The target is the RutC family protein yjgH from Chryseobacterium.

Target sequence: MENNKQPQLINPAELFNPAPYGFSHSISVESPSRMCFISGQSGGVGENHVLADDFKTQVQNALKNLQIVLQSHSMTFENIVKITLLIVDHNQEKLEIWTEEARKVWKSTLLPTSTLIPVSQLALPGMLFEIDAIALE

Starting nanobody, numbered sequentially along the chain: QVQLQESGGGLVQAGGSLRLSCAGSGRTSSIILVAWFRQAPGKEREFVSSIDFDFDFTVYRDSVKGRFTIARDNAANAVYLQMNSLKPEDTAVYYCAAKLRGELRHYWGQGTQVTVSS

Predicted structure:
Amino acid sequence: MENNKQPQLINPAELFNPAPYGFSHSISVESPSRMCFISGQSGGVGENHVLADDFKTQVQNALKNLQIVLQSHSMTFENIVKITLLIVDHNQEKLEIWTEEARKVWKSTLLPTSTLIPVSQLALPGMLFEIDAIALE
Amino acid sequence: QVQLQESGGGLVQAGGSLRLSCAGSGRTSSIILVAWFRQAPGKEREFVSSIDFDFDFTVYRDSVKGRFTIARDNAANAVYLQMNSLKPEDTAVYYCAAKLRGELRHYWGQGTQVTVSS
């Protein structure tokens, strides 16, 4: 029997409104048929992992890499229920850049749950941004 | 709700070509991704190709890259899979699947048989 239940997105009224920041407080999914755990995606382009110098371009490239992974599993950004952001030397300007880029890819009200972690460095020299994700269907 | 119908399957000799079509009806304006899968007897269903409508971005399974092309035709409300240089290993039932905005699950067609003879 196919289960027609939809994800339950809940932003309790007792908490601040997270939507302007591009995320949701909680998402529950009953009986997912597939779970996809996605390694952190950097802004490295192609098999040689070419990194742009600037943060914004690395964010854009990381989101494109995430899209490639999602589509390989026949999923979209709307399947993502949780992201973790790792940002080298995080500051308010970088938060604003992230929020603007995220708005371009999450185009519905089903916004992921999110944790942002400032870090001093990532795995390879020059990496400024990494996004980890869990997707369900 | 959306309904999907595949067509274009059949018998073809190795090296030949086929064009599969996935026609949608119902709430087709909400579709954000269409994918093709295939399933050979005794094997699990496997991903072949997909096209994301929001970003107009395509992905292919490695074994079909360069031989298969996925494209959409908004006027015909359809997605096509052009299959060139077919090999016996491409023999399978081919299914199209769609994902709708705001929903996690796929909607599936009934499948069309592709048989590639050597």

Every structure here is a model, and whether a mutation strengthens, weakens or preserves binding is likewise computed, not measured.

The first variant, Gly102→Gln in the binder's CDR3, is predicted to be about equivalent to the starting design. The backbone hydrogen bond to target Glu78 survives, while the new side chain hydrogen-bonds to Thr109 and lies against Leu110. These extra loop contacts bring no evident benefit, so the starting design remains the parent.

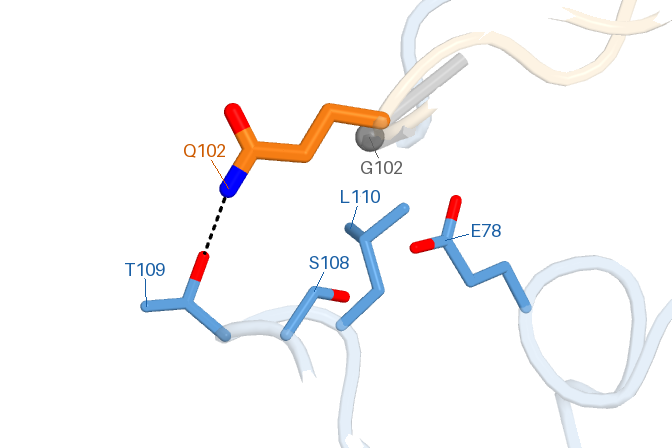
Gly102→Gln near target Glu78, Thr109 and Leu110, with the old side chain in gray, the new one in orange and target residues in blue. Dashes in these pictures mark polar contacts in a single prediction; the text counts only contacts that most of the models share.

With Arg105→Tyr, also in CDR3, the binder is expected to bind less avidly. The arginine has no stable partner, whereas the tyrosine rests against target Asn3, Asn4, Lys5 and Glu137. Packing against a polar and possibly mobile N-terminus may be worth little, though the contacts alone don't explain the loss. Arg105 stays.

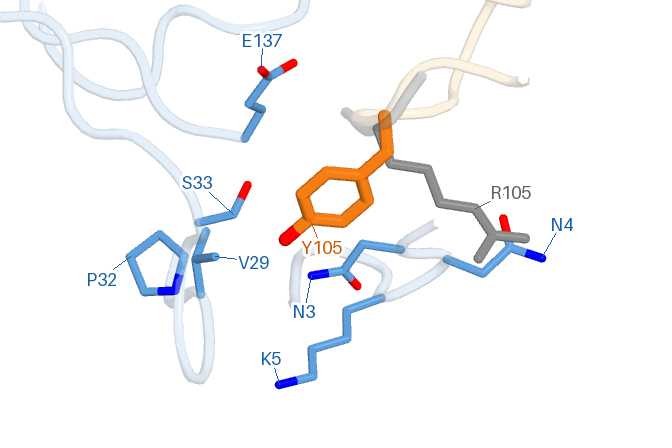
Arg105→Tyr with target Asn3, Asn4, Lys5 and Glu137.

Incorporating Asp52→Val and Phe55→Met together in CDR2 is predicted to reduce affinity sharply. In the parent, Asp52 only grazes target Gln67, Gln71 and Thr76, while Phe55 sits against Gln67, Phe77, Val105 and Lys107. The variant cannot be placed reliably on the target, so there are no new contacts to read. Losing either the ring or the carboxylate could be responsible, and both mutations are dropped.

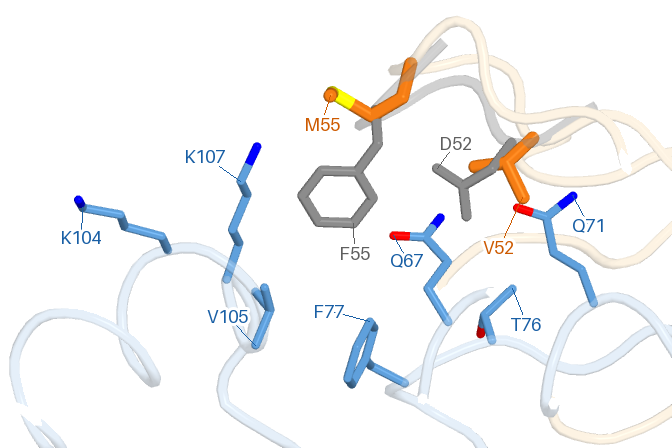
Asp52→Val and Phe55→Met with target Gln67, Gln71, Thr76, Phe77 and Val105.

Set against the same parent, Asp52→Gln with Arg105→Trp is predicted to be worse. The longer Gln52 settles against target Gln71, and Trp105 lies along Asn4, Lys5 and Gln6. An aromatic residue at 105 again reaches the N-terminus in a weaker design, but its effect cannot be separated from that of Gln52. Neither is kept.

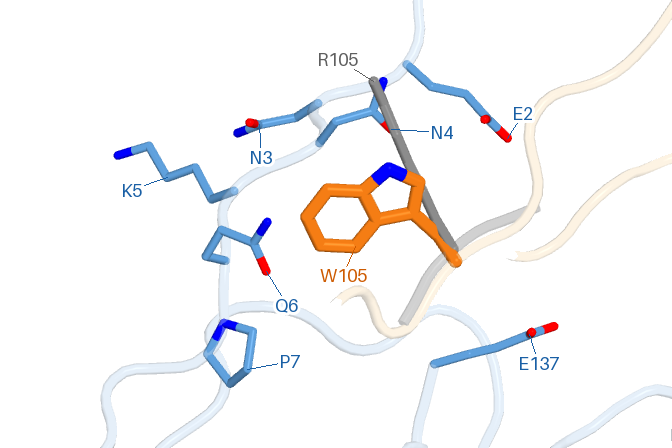
Arg105→Trp beside target Asn4, Lys5 and Gln6.

With Phe55→Trp, the modelled binder holds the target far more tightly. The indole keeps Gln67, Phe77 and Val105 and extends to Leu63 and Lys64 on the target helix, while Lys107 passes to the binder's Arg101. The larger ring probably covers this partly hydrophobic patch more completely, outweighing a lost contact between framework Phe47 and target Ser72. This variant becomes the parent.

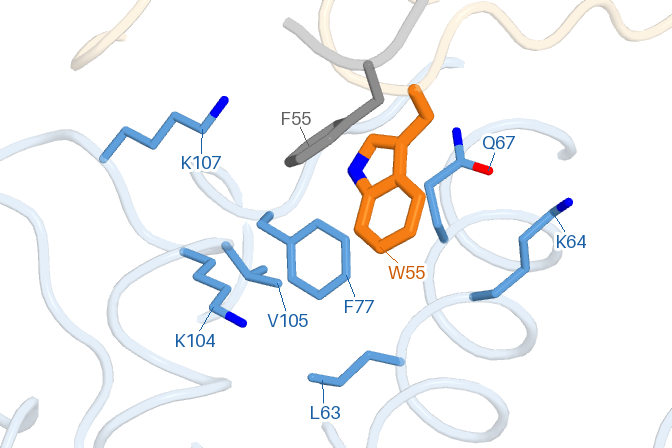
Phe55→Trp among target Leu63, Lys64, Gln67, Phe77 and Val105.

Introducing Glu103→Asp in CDR3 lowers the predicted affinity. The glutamate merely brushes target Glu78, and the shorter aspartate finds a hydrogen bond to Gln6. The binder's Lys99 gains a salt bridge to Glu137, but both it and the Leu104 backbone lose hydrogen bonds to Asn79, and Leu104 leaves Glu137. The cost plausibly lies in disturbing these neighbours, and Glu103 is retained.

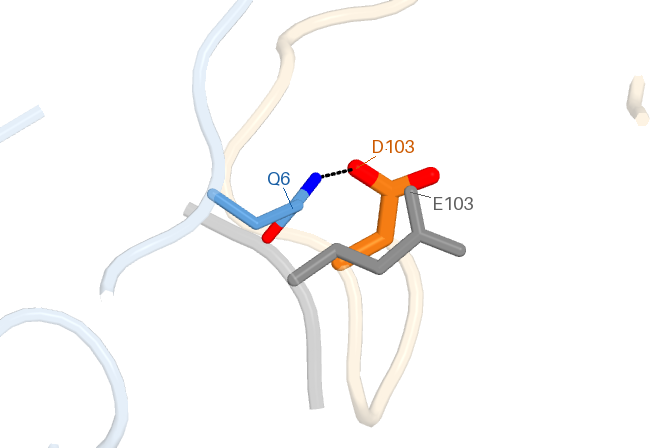
Glu103→Asp with target Gln6.

Compared with the parent, Trp55→Phe plus Arg101→Ser is computed to be far worse. The smaller ring gives up target Leu63 and Lys64 and returns to Lys107. In CDR3, Ser101 trades the arginine's packing on Lys107 for a hydrogen bond to Glu78. Undoing the tryptophan probably accounts for some of the loss, but the serine's share is unknown. The parent stands.

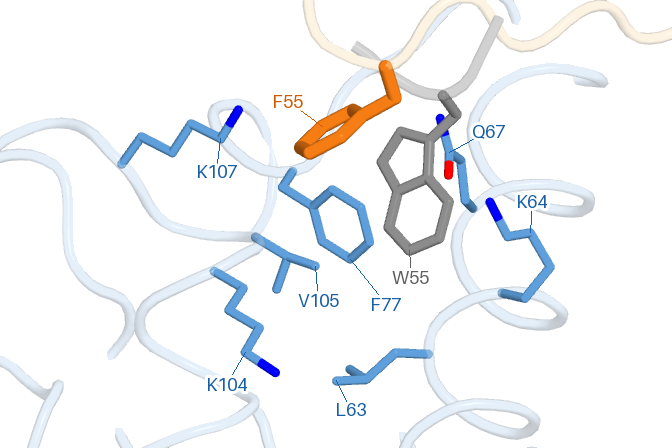
Trp55→Phe with target Leu63, Lys64, Phe77, Val105 and Lys107.

With Ser50→Asn and Phe57→Tyr in CDR2, the binder is expected to bind more avidly. Ser50 already hydrogen-bonds to target Gln71, but Asn50 engages both its side chain and backbone, packs against it and adds a hydrogen bond to Ser74. Tyr57 keeps the contacts with Lys64 and Ile68 and the backbone hydrogen bond to Gln71, and now leans on Gln71 too. Framework Phe37 loses Ser74. A closer fit around Gln71 is a likely explanation, though neither mutation can take sole credit. Both go into the new parent.

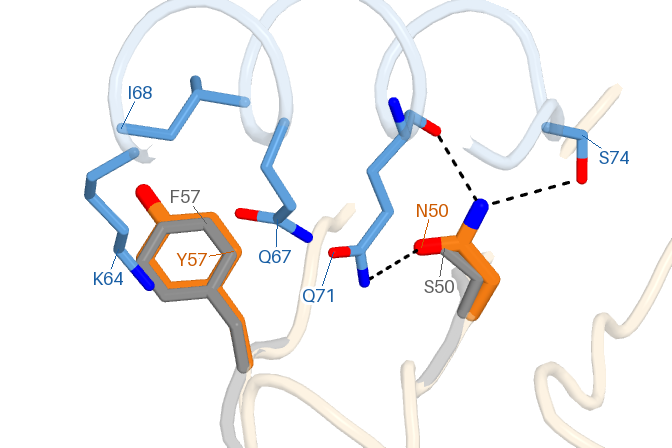
Ser50→Asn and Phe57→Tyr with target Lys64, Ile68, Gln71 and Ser74.

Incorporating Asp52→Tyr and Arg105→Lys is predicted to cut affinity steeply. Tyr52 presses on target Gln67 and Thr76, which the aspartate hardly reaches, while the binder's Trp55 loses Leu63 and Tyr57 loses Lys64 and Gln71. Arg105 forms a salt bridge with target Glu2 in this parent, and lysine does not preserve it. Crowding in CDR2 and the lost ion pair could both contribute, and the pair is discarded.

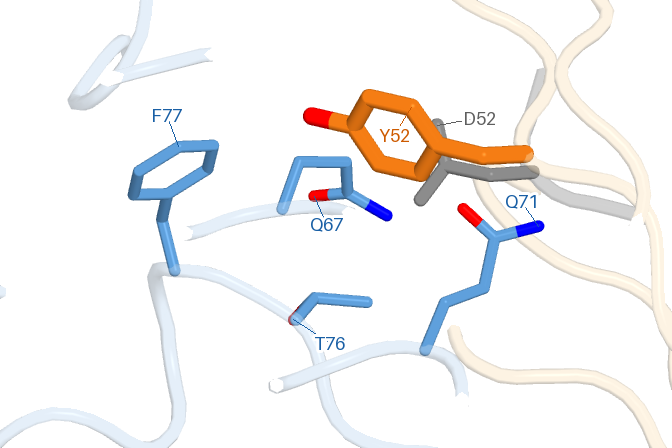
Asp52→Tyr with target Gln67, Gln71, Thr76 and Phe77.

Relative to the parent, Trp55→Phe on its own is predicted to be worse. Phenylalanine still covers target Gln67, Phe77 and Val105 but falls short of Leu63 and Lys64. This isolates position 55 in a second background and supports the idea that the indole's reach matters. Trp55 stays.

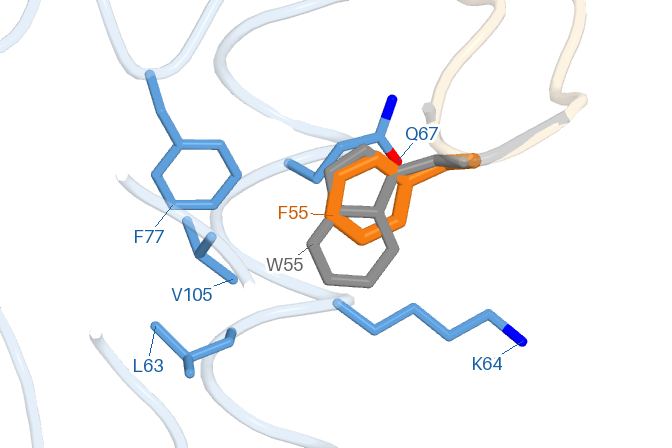
Trp55→Phe with target Leu63, Lys64, Gln67, Phe77 and Val105.

With Asn50→Gln, the modelled binding is much weaker. The amide still hydrogen-bonds to target Gln71 and Ser74 but no longer packs against Gln71. The binder's Asp52 picks up Gln71, while Val59 loses it, and Tyr57 loses both Lys64 and its backbone hydrogen bond to Gln71. One extra methylene seems enough to unseat this stretch of CDR2, so Asn50 is kept.

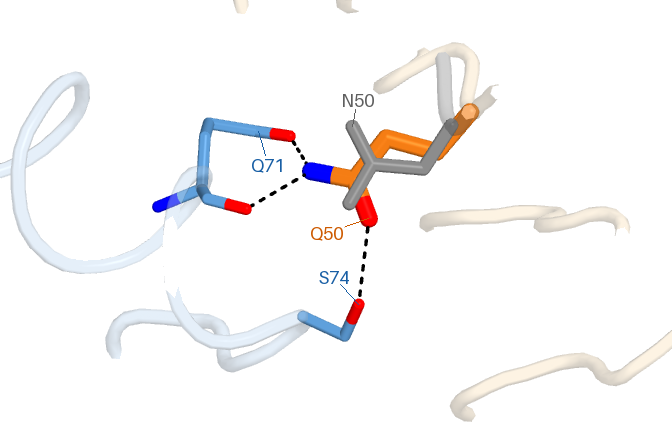
Asn50→Gln with target Gln71 and Ser74.

Introducing Leu100→Arg in CDR3 leaves the predicted affinity about the same. Both side chains make only glancing contact with target Glu78, and the added positive charge forms no salt bridge with it. The parent is unchanged.

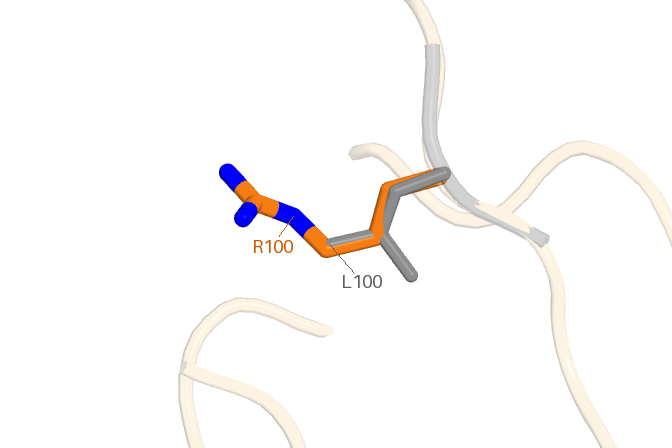
Leu100→Arg, with no target residue close enough to be drawn.

Against that parent, Thr58→Ser in CDR2 is computed to be roughly equivalent. Either residue only skims target Gln71, so the methyl group probably does little at the interface. The binder's Tyr57 stops packing on Gln71 and Arg105 gains a hydrogen bond to Asn4, with no clear net effect. Thr58 remains.

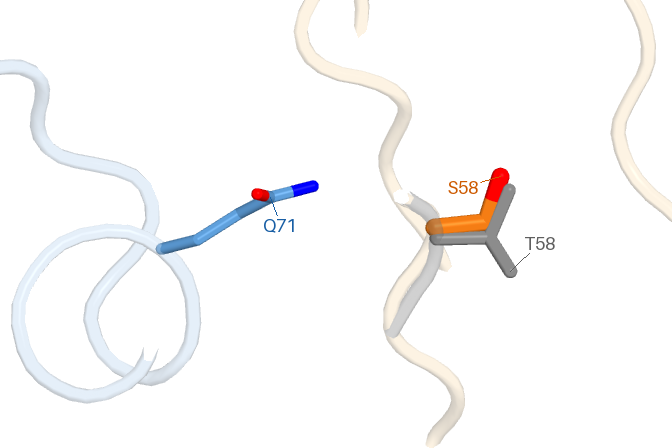
Thr58→Ser near target Gln71.

With His106→Thr in CDR3, the binder is expected to bind more tightly. The histidine lies against target Ser74 and hydrogen-bonds to its backbone, whereas the threonine hydrogen-bonds to Glu137. The binder's Lys99 gains a salt bridge to that same glutamate while giving up Met75 and Asn79. In CDR1, Ile32 and Leu33 pick up Glu78 and Ser74, respectively, while Tyr57 in CDR2 loses Lys64. A small hydroxyl side chain may let the loops settle better around Glu137. This variant becomes the parent.

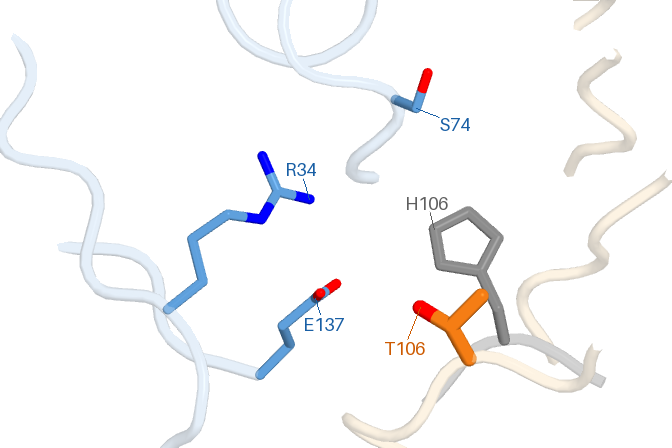
His106→Thr with target Arg34, Ser74 and Glu137.

Incorporating Tyr57→Gly is predicted to leave affinity essentially unaltered. Packing on target Ile68 and Gln71 disappears, as do the hydrogen bonds from binder Asp52 and Trp55 to Gln67 and the contact of Ile32 with Glu78. The backbone hydrogen bond to Gln71 persists, suggesting that the main chain matters more here than the ring, though the contacts don't explain why so much can be lost so cheaply. Tyr57 is retained.

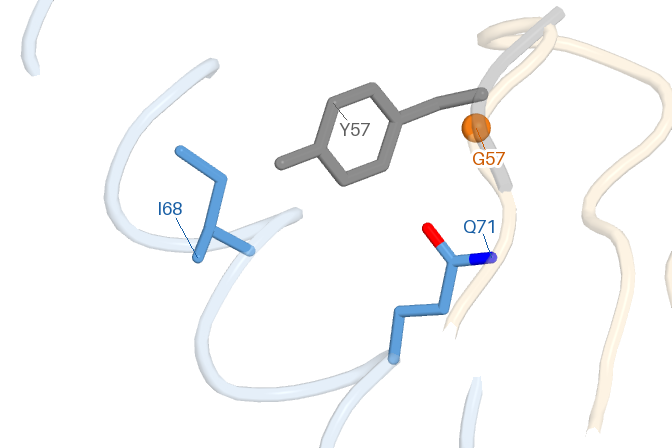
Tyr57→Gly with target Ile68 and Gln71.

The best design carries Ser50→Asn, Phe55→Trp, Phe57→Tyr and His106→Thr. It is predicted to bind far better than the starting nanobody, with a confidently modelled interface.

Final sequence: QVQLQESGGGLVQAGGSLRLSCAGSGRTSSIILVAWFRQAPGKEREFVSNIDFDWDYTVYRDSVKGRFTIARDNAANAVYLQMNSLKPEDTAVYYCAAKLRGELRTYWGQGTQVTVSS

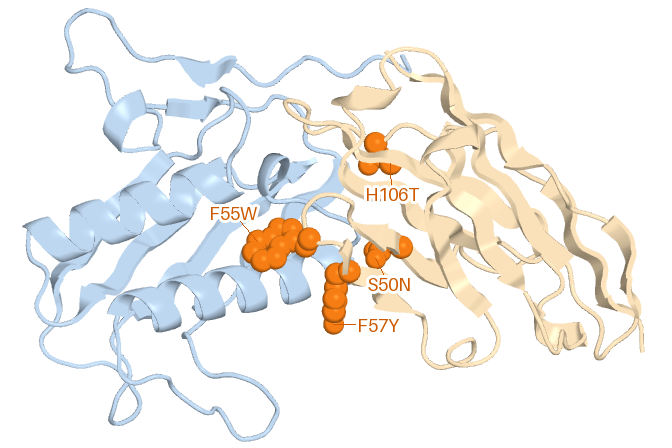
The final complex, with the target in pale blue, the binder in pale orange and side chains that differ from the start as orange spheres.

Above all, the predictions favor a large aromatic at binder position 55, where tryptophan spans target Leu63, Lys64, Gln67, Phe77 and Val105. Around target Gln71 and Ser74 they favor a short amide at 50 and an intact backbone hydrogen bond from 57, whose ring appears dispensable. At target Glu137 they favor a small hydrogen-bond donor at 106 alongside the positive charge of Lys99. The binder's Gly102 and Leu104 add backbone hydrogen bonds to target Glu78 and Asn79, while Ile32, Leu33 and Leu104 supply nonpolar packing, though these three were never varied.

The models argue against a smaller ring at 55, a longer amide at 50, a shorter acid at 103 and an aromatic at 105. Asp52 and Arg101 are best left alone too, although they were only ever replaced alongside other mutations. The substitutions at 58, 100 and 102 are tolerated but offer no predicted gain.